User: The target is the ribosome maturation factor RimM from Desulfococcus, possibly just one domain of it.

Target sequence: MKEEACFIIGKIIGVHGVRGNLKLYPHIESMALLEPGVTVYVGNPENTGATYAIRWAKPHHRTILLALDNVTDRDTAEALVGNDVFTEKSRLPVLEEGHYYWADLIGLAVRTTAFRELGIIASIFRTGSNDVYVIRDGKSEMLIPALASVVKNVDLKHGTMTVDLPEGLIPRD

Starting nanobody: QVQLVESGGGLVQAEGSLRLSCLVSGDTGIIDAMGWYRQAPGKQREFVARINKYGRTYYADSVRGRFTISKDNSKKTLYLQMGSLQPEDTAVYYCRLYGEDLYWGQGTQVTVSS

Predicted starting complex, target first:
Amino acid sequence: MKEEACFIIGKIIGVHGVRGNLKLYPHIESMALLEPGVTVYVGNPENTGATYAIRWAKPHHRTILLALDNVTDRDTAEALVGNDVFTEKSRLPVLEEGHYYWADLIGLAVRTTAFRELGIIASIFRTGSNDVYVIRDGKSEMLIPALASVVKNVDLKHGTMTVDLPEGLIPRD
Amino acid sequence: QVQLVESGGGLVQAEGSLRLSCLVSGDTGIIDAMGWYRQAPGKQREFVARINKYGRTYYADSVRGRFTISKDNSKKTLYLQMGSLQPEDTAVYYCRLYGEDLYWGQGTQVTVSS
Repeated sequence: MKEEACFIIGKIIGVHGVRGNLKLYPHIESMALLEPGVTVYVGNPENTGATYAIRWAKPHHRTILLALDNVTDRDTAEALVGNDVFTEKSRLPVLEEGHYYWADLIGLAVRTTAFRELGIIASIFRTGSNDVYVIRDGKSEMLIPALASVVKNVDLKHGTMTVDLPEGLIPRD
Repeated sequence: QVQLVESGGGLVQAEGSLRLSCLVSGDTGIIDAMGWYRQAPGKQREFVARINKYGRTYYADSVRGRFTISKDNSKKTLYLQMGSLQPEDTAVYYCRLYGEDLYWGQGTQVTVSS
């Protein structure tokens, strides 16, 4: 149980309509984990969450509309708002090179190509053109665009990300 | 006031095991990650392991396969299970919290005898 490896797919941030559809803020770029019939957990990864089968899922702006079996009215859906949607790590598809699950990126130590440490990835948000990593170093924050010209290396084994920033943009702290 | 208190250190023979604990008290706000660092006499503090808020773990090469980081959010406790200990693992081990602010613990001594 304590070593049960769970992977967060996203967070339920709201409801859509009156038929029990959910708004999922995704931590993934692929819909492969949300195919009809797939079983997911909804709740807290540290506790046994309730299991649900996916009826369907589809992209909707910056979220995913998600329909779960037995979640068919607004009141039932509202009770799930705030929960994580997750699965076992063994069910994760292999992503294409250069693509990462957000849950793997949170907590990486970010450094420049000159090995200047910038802080820890604290959060990620999506824009219309790219993801943005929020790097926190205490009370200081720095935004790093997830572009191939900027992100030079991601080492999930050691928990680091190497970025190439113009020297004029590097904080002098 | 946030405090990180390490415990579980001590003297152990080579190839032995120890489990370190780090109890978190106070209002930390959002916690992004927690980890362990160590500092041997005369050396710089070095990264050992980190766990993020989703349970993903990262290790230094020198400890991978021998150490396991874990957490118990209900007990507000971070753990480091250390196995196959060697004399070069001798150091003061520090708990680290990355959140709305940064915190260090006071450290706990681990000594591995040959």

What is the site like?

Expert: It combines helix, strand and loop, with hydrophobic target residues such as Ile106 and Leu108 among charged ones such as Asp104 and Arg136. All structures and binding effects here are computed, not measured. Numbering runs sequentially along each chain, without an antibody scheme.

User: What does mutating the binder's tyrosine 54 to phenylalanine do?

Expert: Predicted binding is essentially unchanged, so the working design stays as it is. Either ring at this CDR2 position rests against target Ile8, His27, Ala103 and Ile106, suggesting that the hydroxyl adds little.

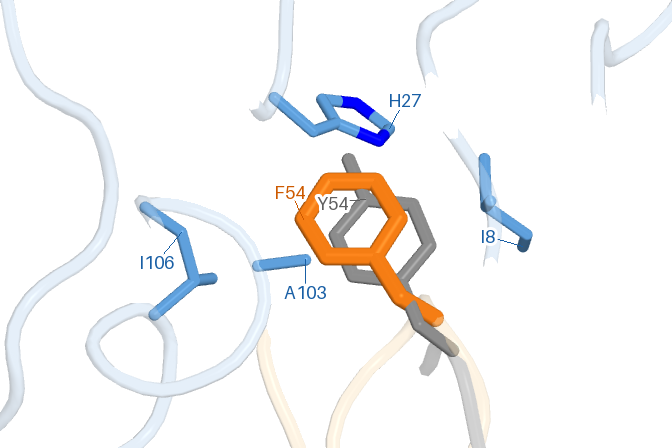
Tyrosine 54 (old, gray) to phenylalanine (new, orange), with target Ile8, His27, Ala103 and Ile106 in blue. Each close-up shows one of several predicted models, with close polar atoms joined by dashes; a bond that most other predictions lack is treated as absent in the text.

User: And glycine 99 to alanine, in CDR3?

Expert: It ranks about the same and is not kept. Glycine grazes target Arg136 and Gly138, alanine only Arg136. The binder's Glu100 backbone gains a hydrogen bond to that arginine, without evident benefit.

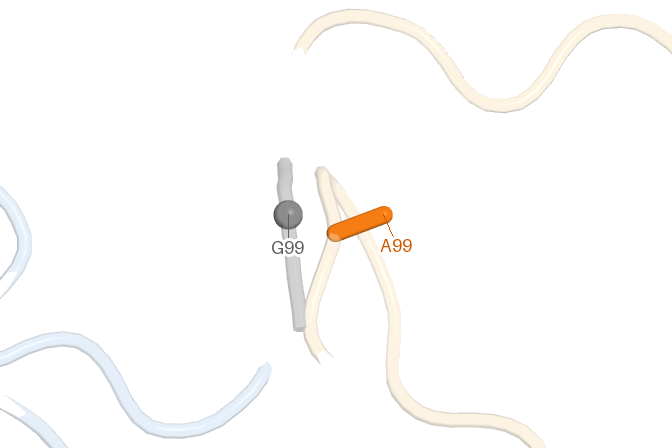
Glycine 99 to alanine, with no target residue close enough to draw.

User: What about tyrosine 54 to leucine?

Expert: This variant ranks lower. Tyrosine lies against the target patch around Ala103 and Ile106, whereas with leucine the binder cannot be placed reliably. A branched side chain may fit there less well than a flat ring.

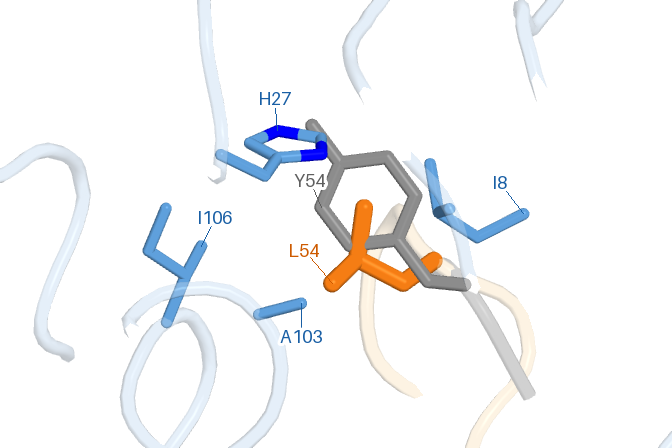
Tyrosine 54 to leucine, with target Ile8, His27, Ala103 and Ile106.

User: Suppose tyrosine 54 to leucine comes with tyrosine 58 to phenylalanine, also in CDR2.

Expert: Predicted binding is greatly reduced. Tyr58 normally hydrogen-bonds to the target's Asp104 backbone and contacts its Leu108, Leu156, His158 and Gly159. The pair fares worse than Leu54 alone, but gives no dependable structure to show why.

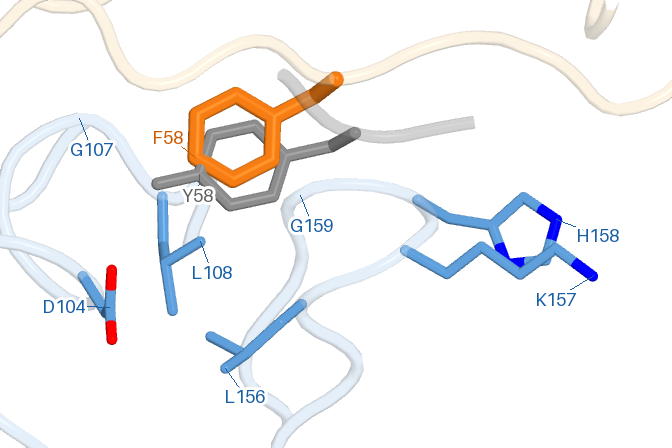
Tyrosine 58 to phenylalanine, with target Asp104, Leu108 and His158.

User: How does tyrosine 58 to valine fare?

Expert: It underperforms in silico, and the binding geometry becomes uncertain. Valine is hydrophobic but probably too short to reach across target Leu108, Leu156 and His158 as the ring does.

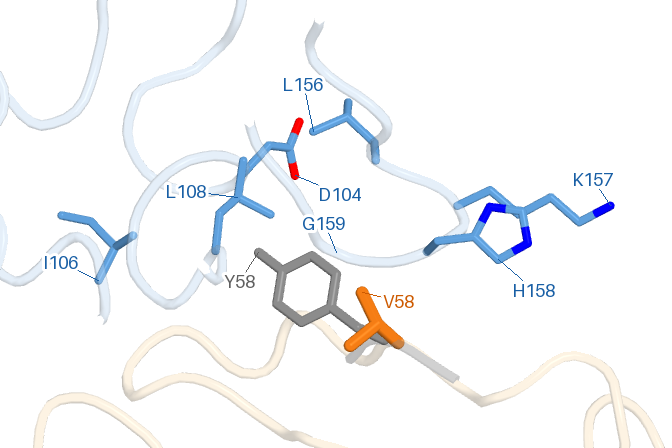
Tyrosine 58 to valine, with target Leu108, Leu156 and His158.

User: What about leucine 102 to asparagine, in CDR3?

Expert: The mutation is computed to be favorable and enters the working design. Leucine leans on target Asp137 and Gly138, while asparagine hydrogen-bonds to Asp137. An amide plausibly suits this acidic neighbor better than a hydrocarbon does.

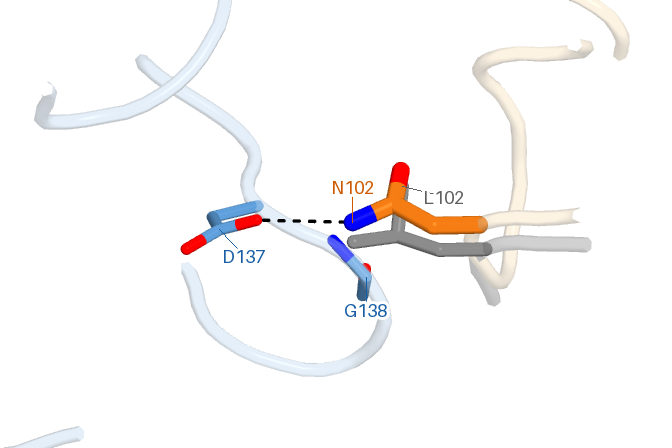
Leucine 102 to asparagine, with target Asp137 and Gly138.

User: And aspartate 32 to serine in CDR1, with tyrosine 58 to phenylalanine?

Expert: Predicted binding is improved, and both carry forward. Ser32 stays against target Ala122 but gives up aspartate's salt bridge to Arg136. Phe58 retains the ring's packing while losing hydrogen bonds to the target backbone at Asp104 and Ile106. Meanwhile, the binder's Glu100 backbone gains a hydrogen bond to target Arg136, and its Asn102 to the target's Gly138 backbone. Neither mutation can be credited alone.

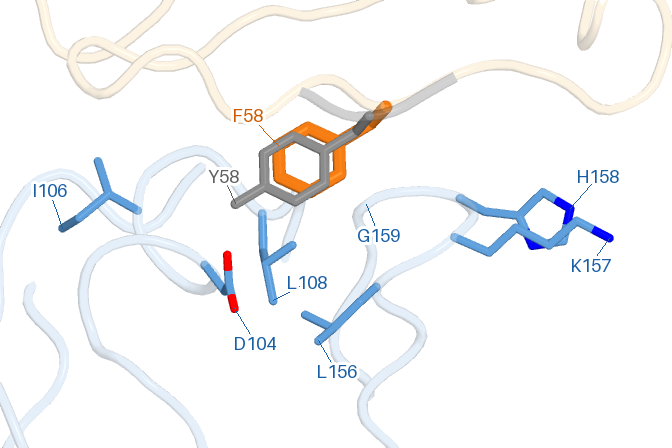
Tyrosine 58 to phenylalanine, with target Asp104, Ile106 and Leu108.

User: What happens with phenylalanine 58 to arginine plus neighboring tyrosine 59 to leucine?

Expert: The variant ranks far lower. Arg58 hydrogen-bonds to the target backbone at Asp104 and Leu156 but loses the ring's packing against Leu108 and His158. Leu59 loses tyrosine's faint target contacts. The new bonds may not repay the lost packing, though either mutation could be responsible.

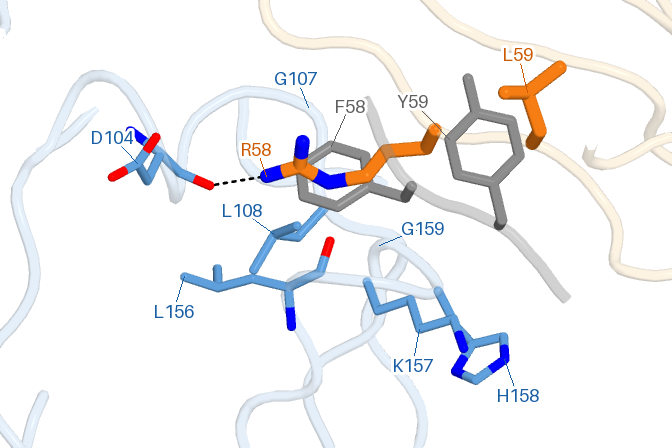
Phenylalanine 58 to arginine and tyrosine 59 to leucine, with target Asp104, Leu108, Leu156 and His158.

User: And phenylalanine 58 to glycine?

Expert: That is predicted to weaken binding sharply. No reliable arrangement emerges, presumably because no side chain remains to cover the target surface between Leu108 and His158.

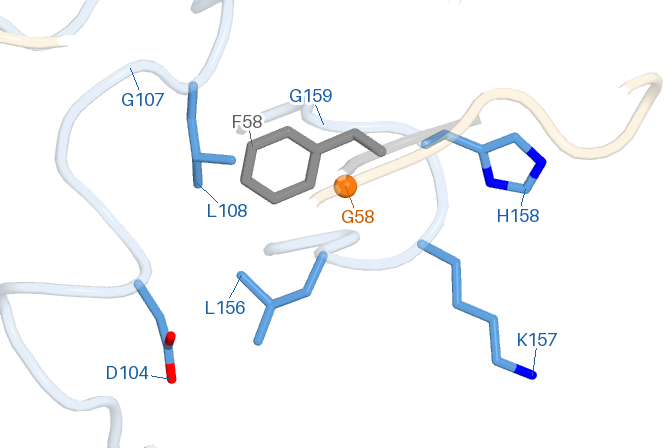
Phenylalanine 58 to glycine, with target Leu108, Leu156 and His158.

User: How does tyrosine 54 to phenylalanine do in the current working design?

Expert: It ranks about level, so tyrosine stays. The ring holds on to target Ala103 and Ile106 and trades Ile8 for His27, apparently an even exchange.

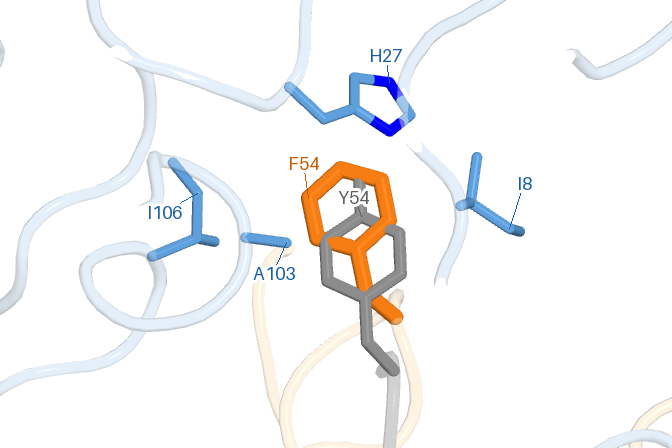
Tyrosine 54 to phenylalanine, with target Ile8, His27, Ala103 and Ile106.

User: What about aspartate 101 to proline, in CDR3?

Expert: Predicted binding is reduced. Aspartate rests on target Lys139, while proline only brushes Gly138. Binder Asn102 loses its hold on that glycine, and binder Glu100 swaps its backbone hydrogen bond to target Arg136 for a salt bridge. Proline's rigidity may distort the loop.

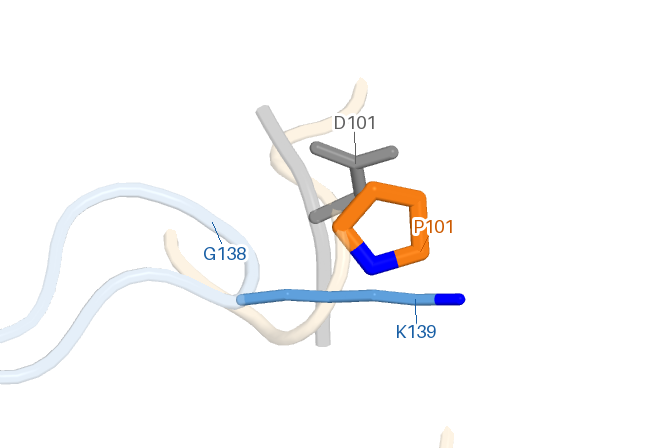
Aspartate 101 to proline, with target Gly138 and Lys139.

User: And lysine 53 to serine with phenylalanine 58 to tyrosine, both in CDR2?

Expert: Together they are computed to be unfavorable. Position 53 hardly meets the target either way, and Tyr58 keeps the packing while regaining its bond to the target's Asp104 backbone. Binder Asn102 loses its hydrogen bond to target Gly138, but the contacts do not clearly explain the drop.

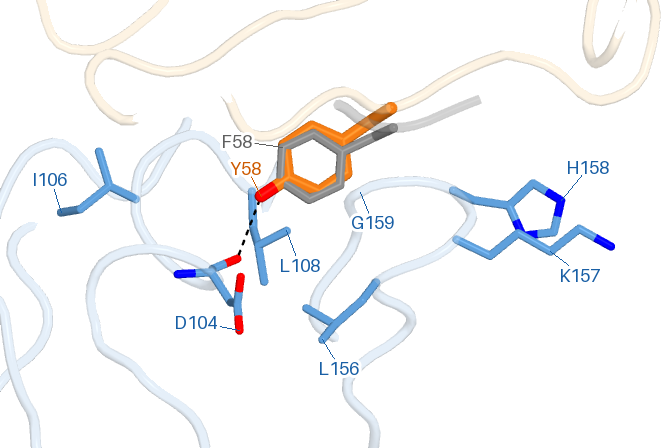
Phenylalanine 58 to tyrosine, with target Asp104, Leu108 and His158.

User: What does arginine 56 to alanine do in CDR2?

Expert: Predicted binding is about unchanged, and arginine stays. Alanine only skims the surface, losing a salt bridge to target Asp104 and a hydrogen bond to the target's Leu156 backbone. Those bonds may barely repay the cost of shedding water.

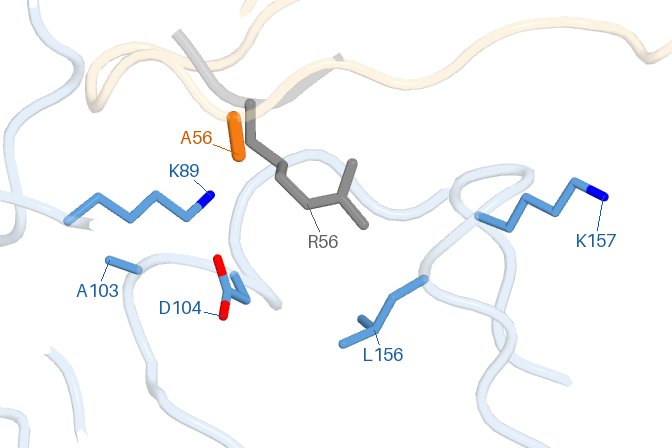
Arginine 56 to alanine, with target Lys89, Asp104 and Leu156.

User: How about tyrosine 54 to phenylalanine with phenylalanine 58 to tryptophan?

Expert: This variant outperforms the working design in silico and replaces it. Phe54 keeps target Ala103 and Ile106 but leaves Ile8. Trp58 still covers target Leu108, His158 and Gly159, adds Gly107, and hydrogen-bonds to the Leu156 backbone. Since Phe54 alone is neutral, the gain probably comes from tryptophan, whose broad ring system carries its own hydrogen-bond donor.

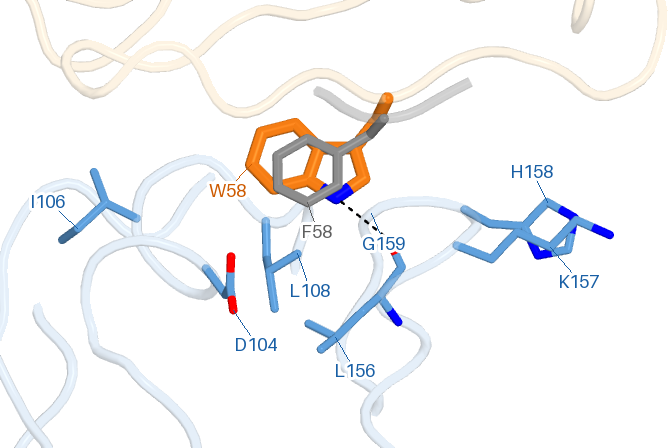
Phenylalanine 58 to tryptophan, with target Leu108, Leu156 and His158.

User: And arginine 50 to serine, in CDR2?

Expert: It ranks much lower, with no trustworthy placement of the binder. Arginine hydrogen-bonds to the target backbone at Gly107 and Gly159, which serine is probably too short to reach.

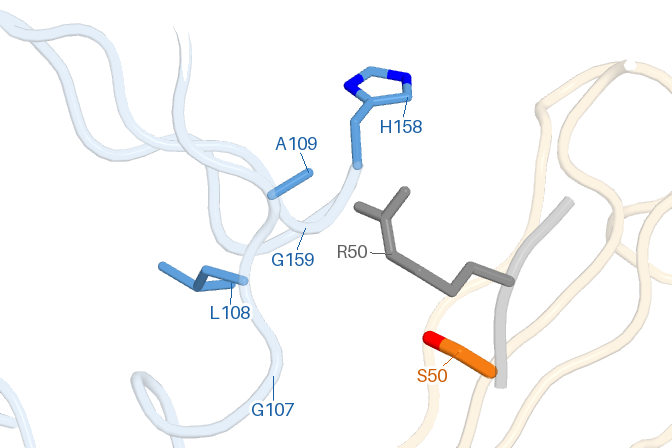
Arginine 50 to serine, with target Gly107 and Gly159.

User: What about phenylalanine 54 to tyrosine, with tyrosine 98 to glycine in CDR3?

Expert: The pair is predicted to weaken binding. Tyr54 regains target Ile8, while Gly98 loses the ring's contact with target Ile120. The earlier neutral swaps at 54 point toward position 98, although no variant isolates it.

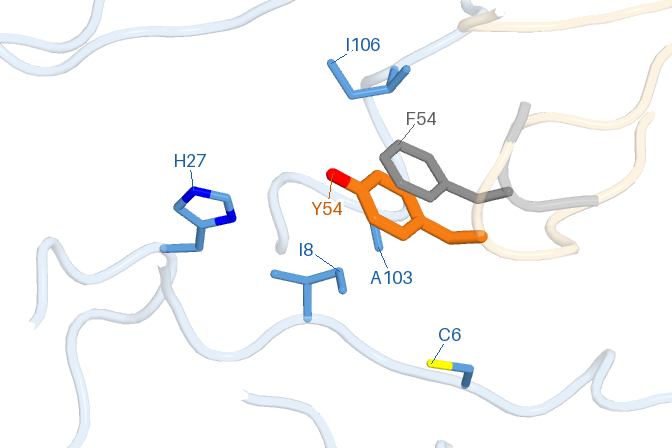
Phenylalanine 54 to tyrosine, with target Ile8, Ala103 and Ile106.

User: And phenylalanine 54 to isoleucine with tyrosine 59 to glutamine?

Expert: That is computed to be strongly unfavorable. Ile54 meets target Ile8, His27 and Ala103 but loses Ile106, while position 59 just grazes target Lys157 either way. Binder Ser32 also loses a hydrogen bond to the target's Ala122 backbone. This fits a preference for a ring at 54, though Gln59 may contribute.

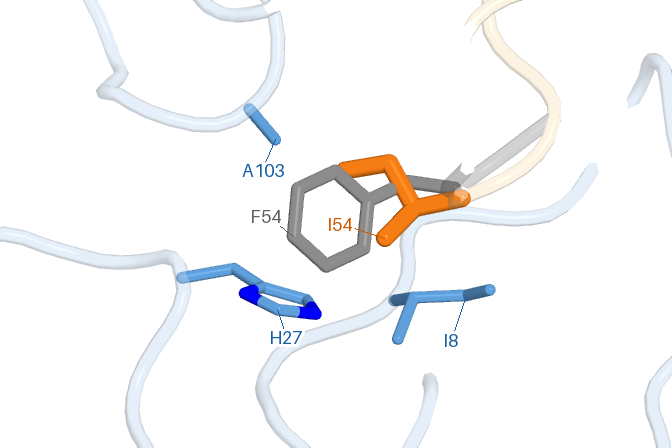
Phenylalanine 54 to isoleucine, with the old binder overlaid on the new pose beside target Ile8, His27 and Ala103.

User: What does glycine 99 to tyrosine do?

Expert: It underperforms in silico. Glycine lightly touches target Arg136 and Gly138, whereas tyrosine finds no lasting partner. Binder Lys71 and Asn73 gain polar contacts with target Glu3, so the contacts leave the decline unexplained.

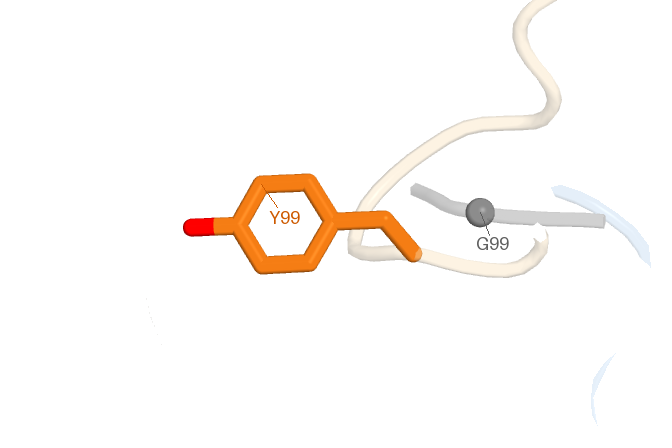
Glycine 99 to tyrosine, with no target residue close enough to draw.

User: Which design ranks highest overall?

Expert: The one combining aspartate 32 to serine, tyrosine 54 to phenylalanine, tyrosine 58 to tryptophan and leucine 102 to asparagine. It ranks far above the start, and its interface is predicted with moderate confidence.

Its sequence: QVQLVESGGGLVQAEGSLRLSCLVSGDTGIISAMGWYRQAPGKQREFVARINKFGRTWYADSVRGRFTISKDNSKKTLYLQMGSLQPEDTAVYYCRLYGEDNYWGQGTQVTVSS

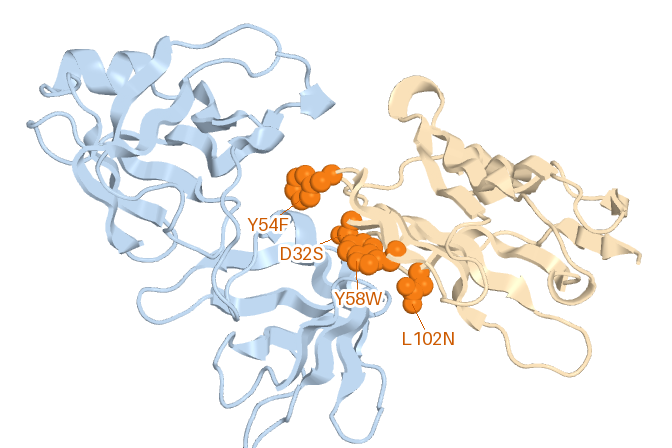
The final complex, with the target pale blue, the binder pale orange and the mutated side chains as orange spheres.

User: So what does this target want from a binder?

Expert: The predictions favor an interface built on CDR2: Arg50 reaching the target backbone, phenylalanine or tyrosine at 54 against target Ala103 and Ile106, and an aromatic at 58, preferably tryptophan, between target Leu108 and His158. In CDR3 they favor Asn102 beside target Asp137, a small residue at 99, and probably Tyr98 on target Ile120. The salt bridges from binder positions 32 and 56 appear dispensable. The changes to avoid, by these predictions, are shortening Arg50, removing the ring at 54 or 58, placing proline at 101 and adding a bulky side chain at 99.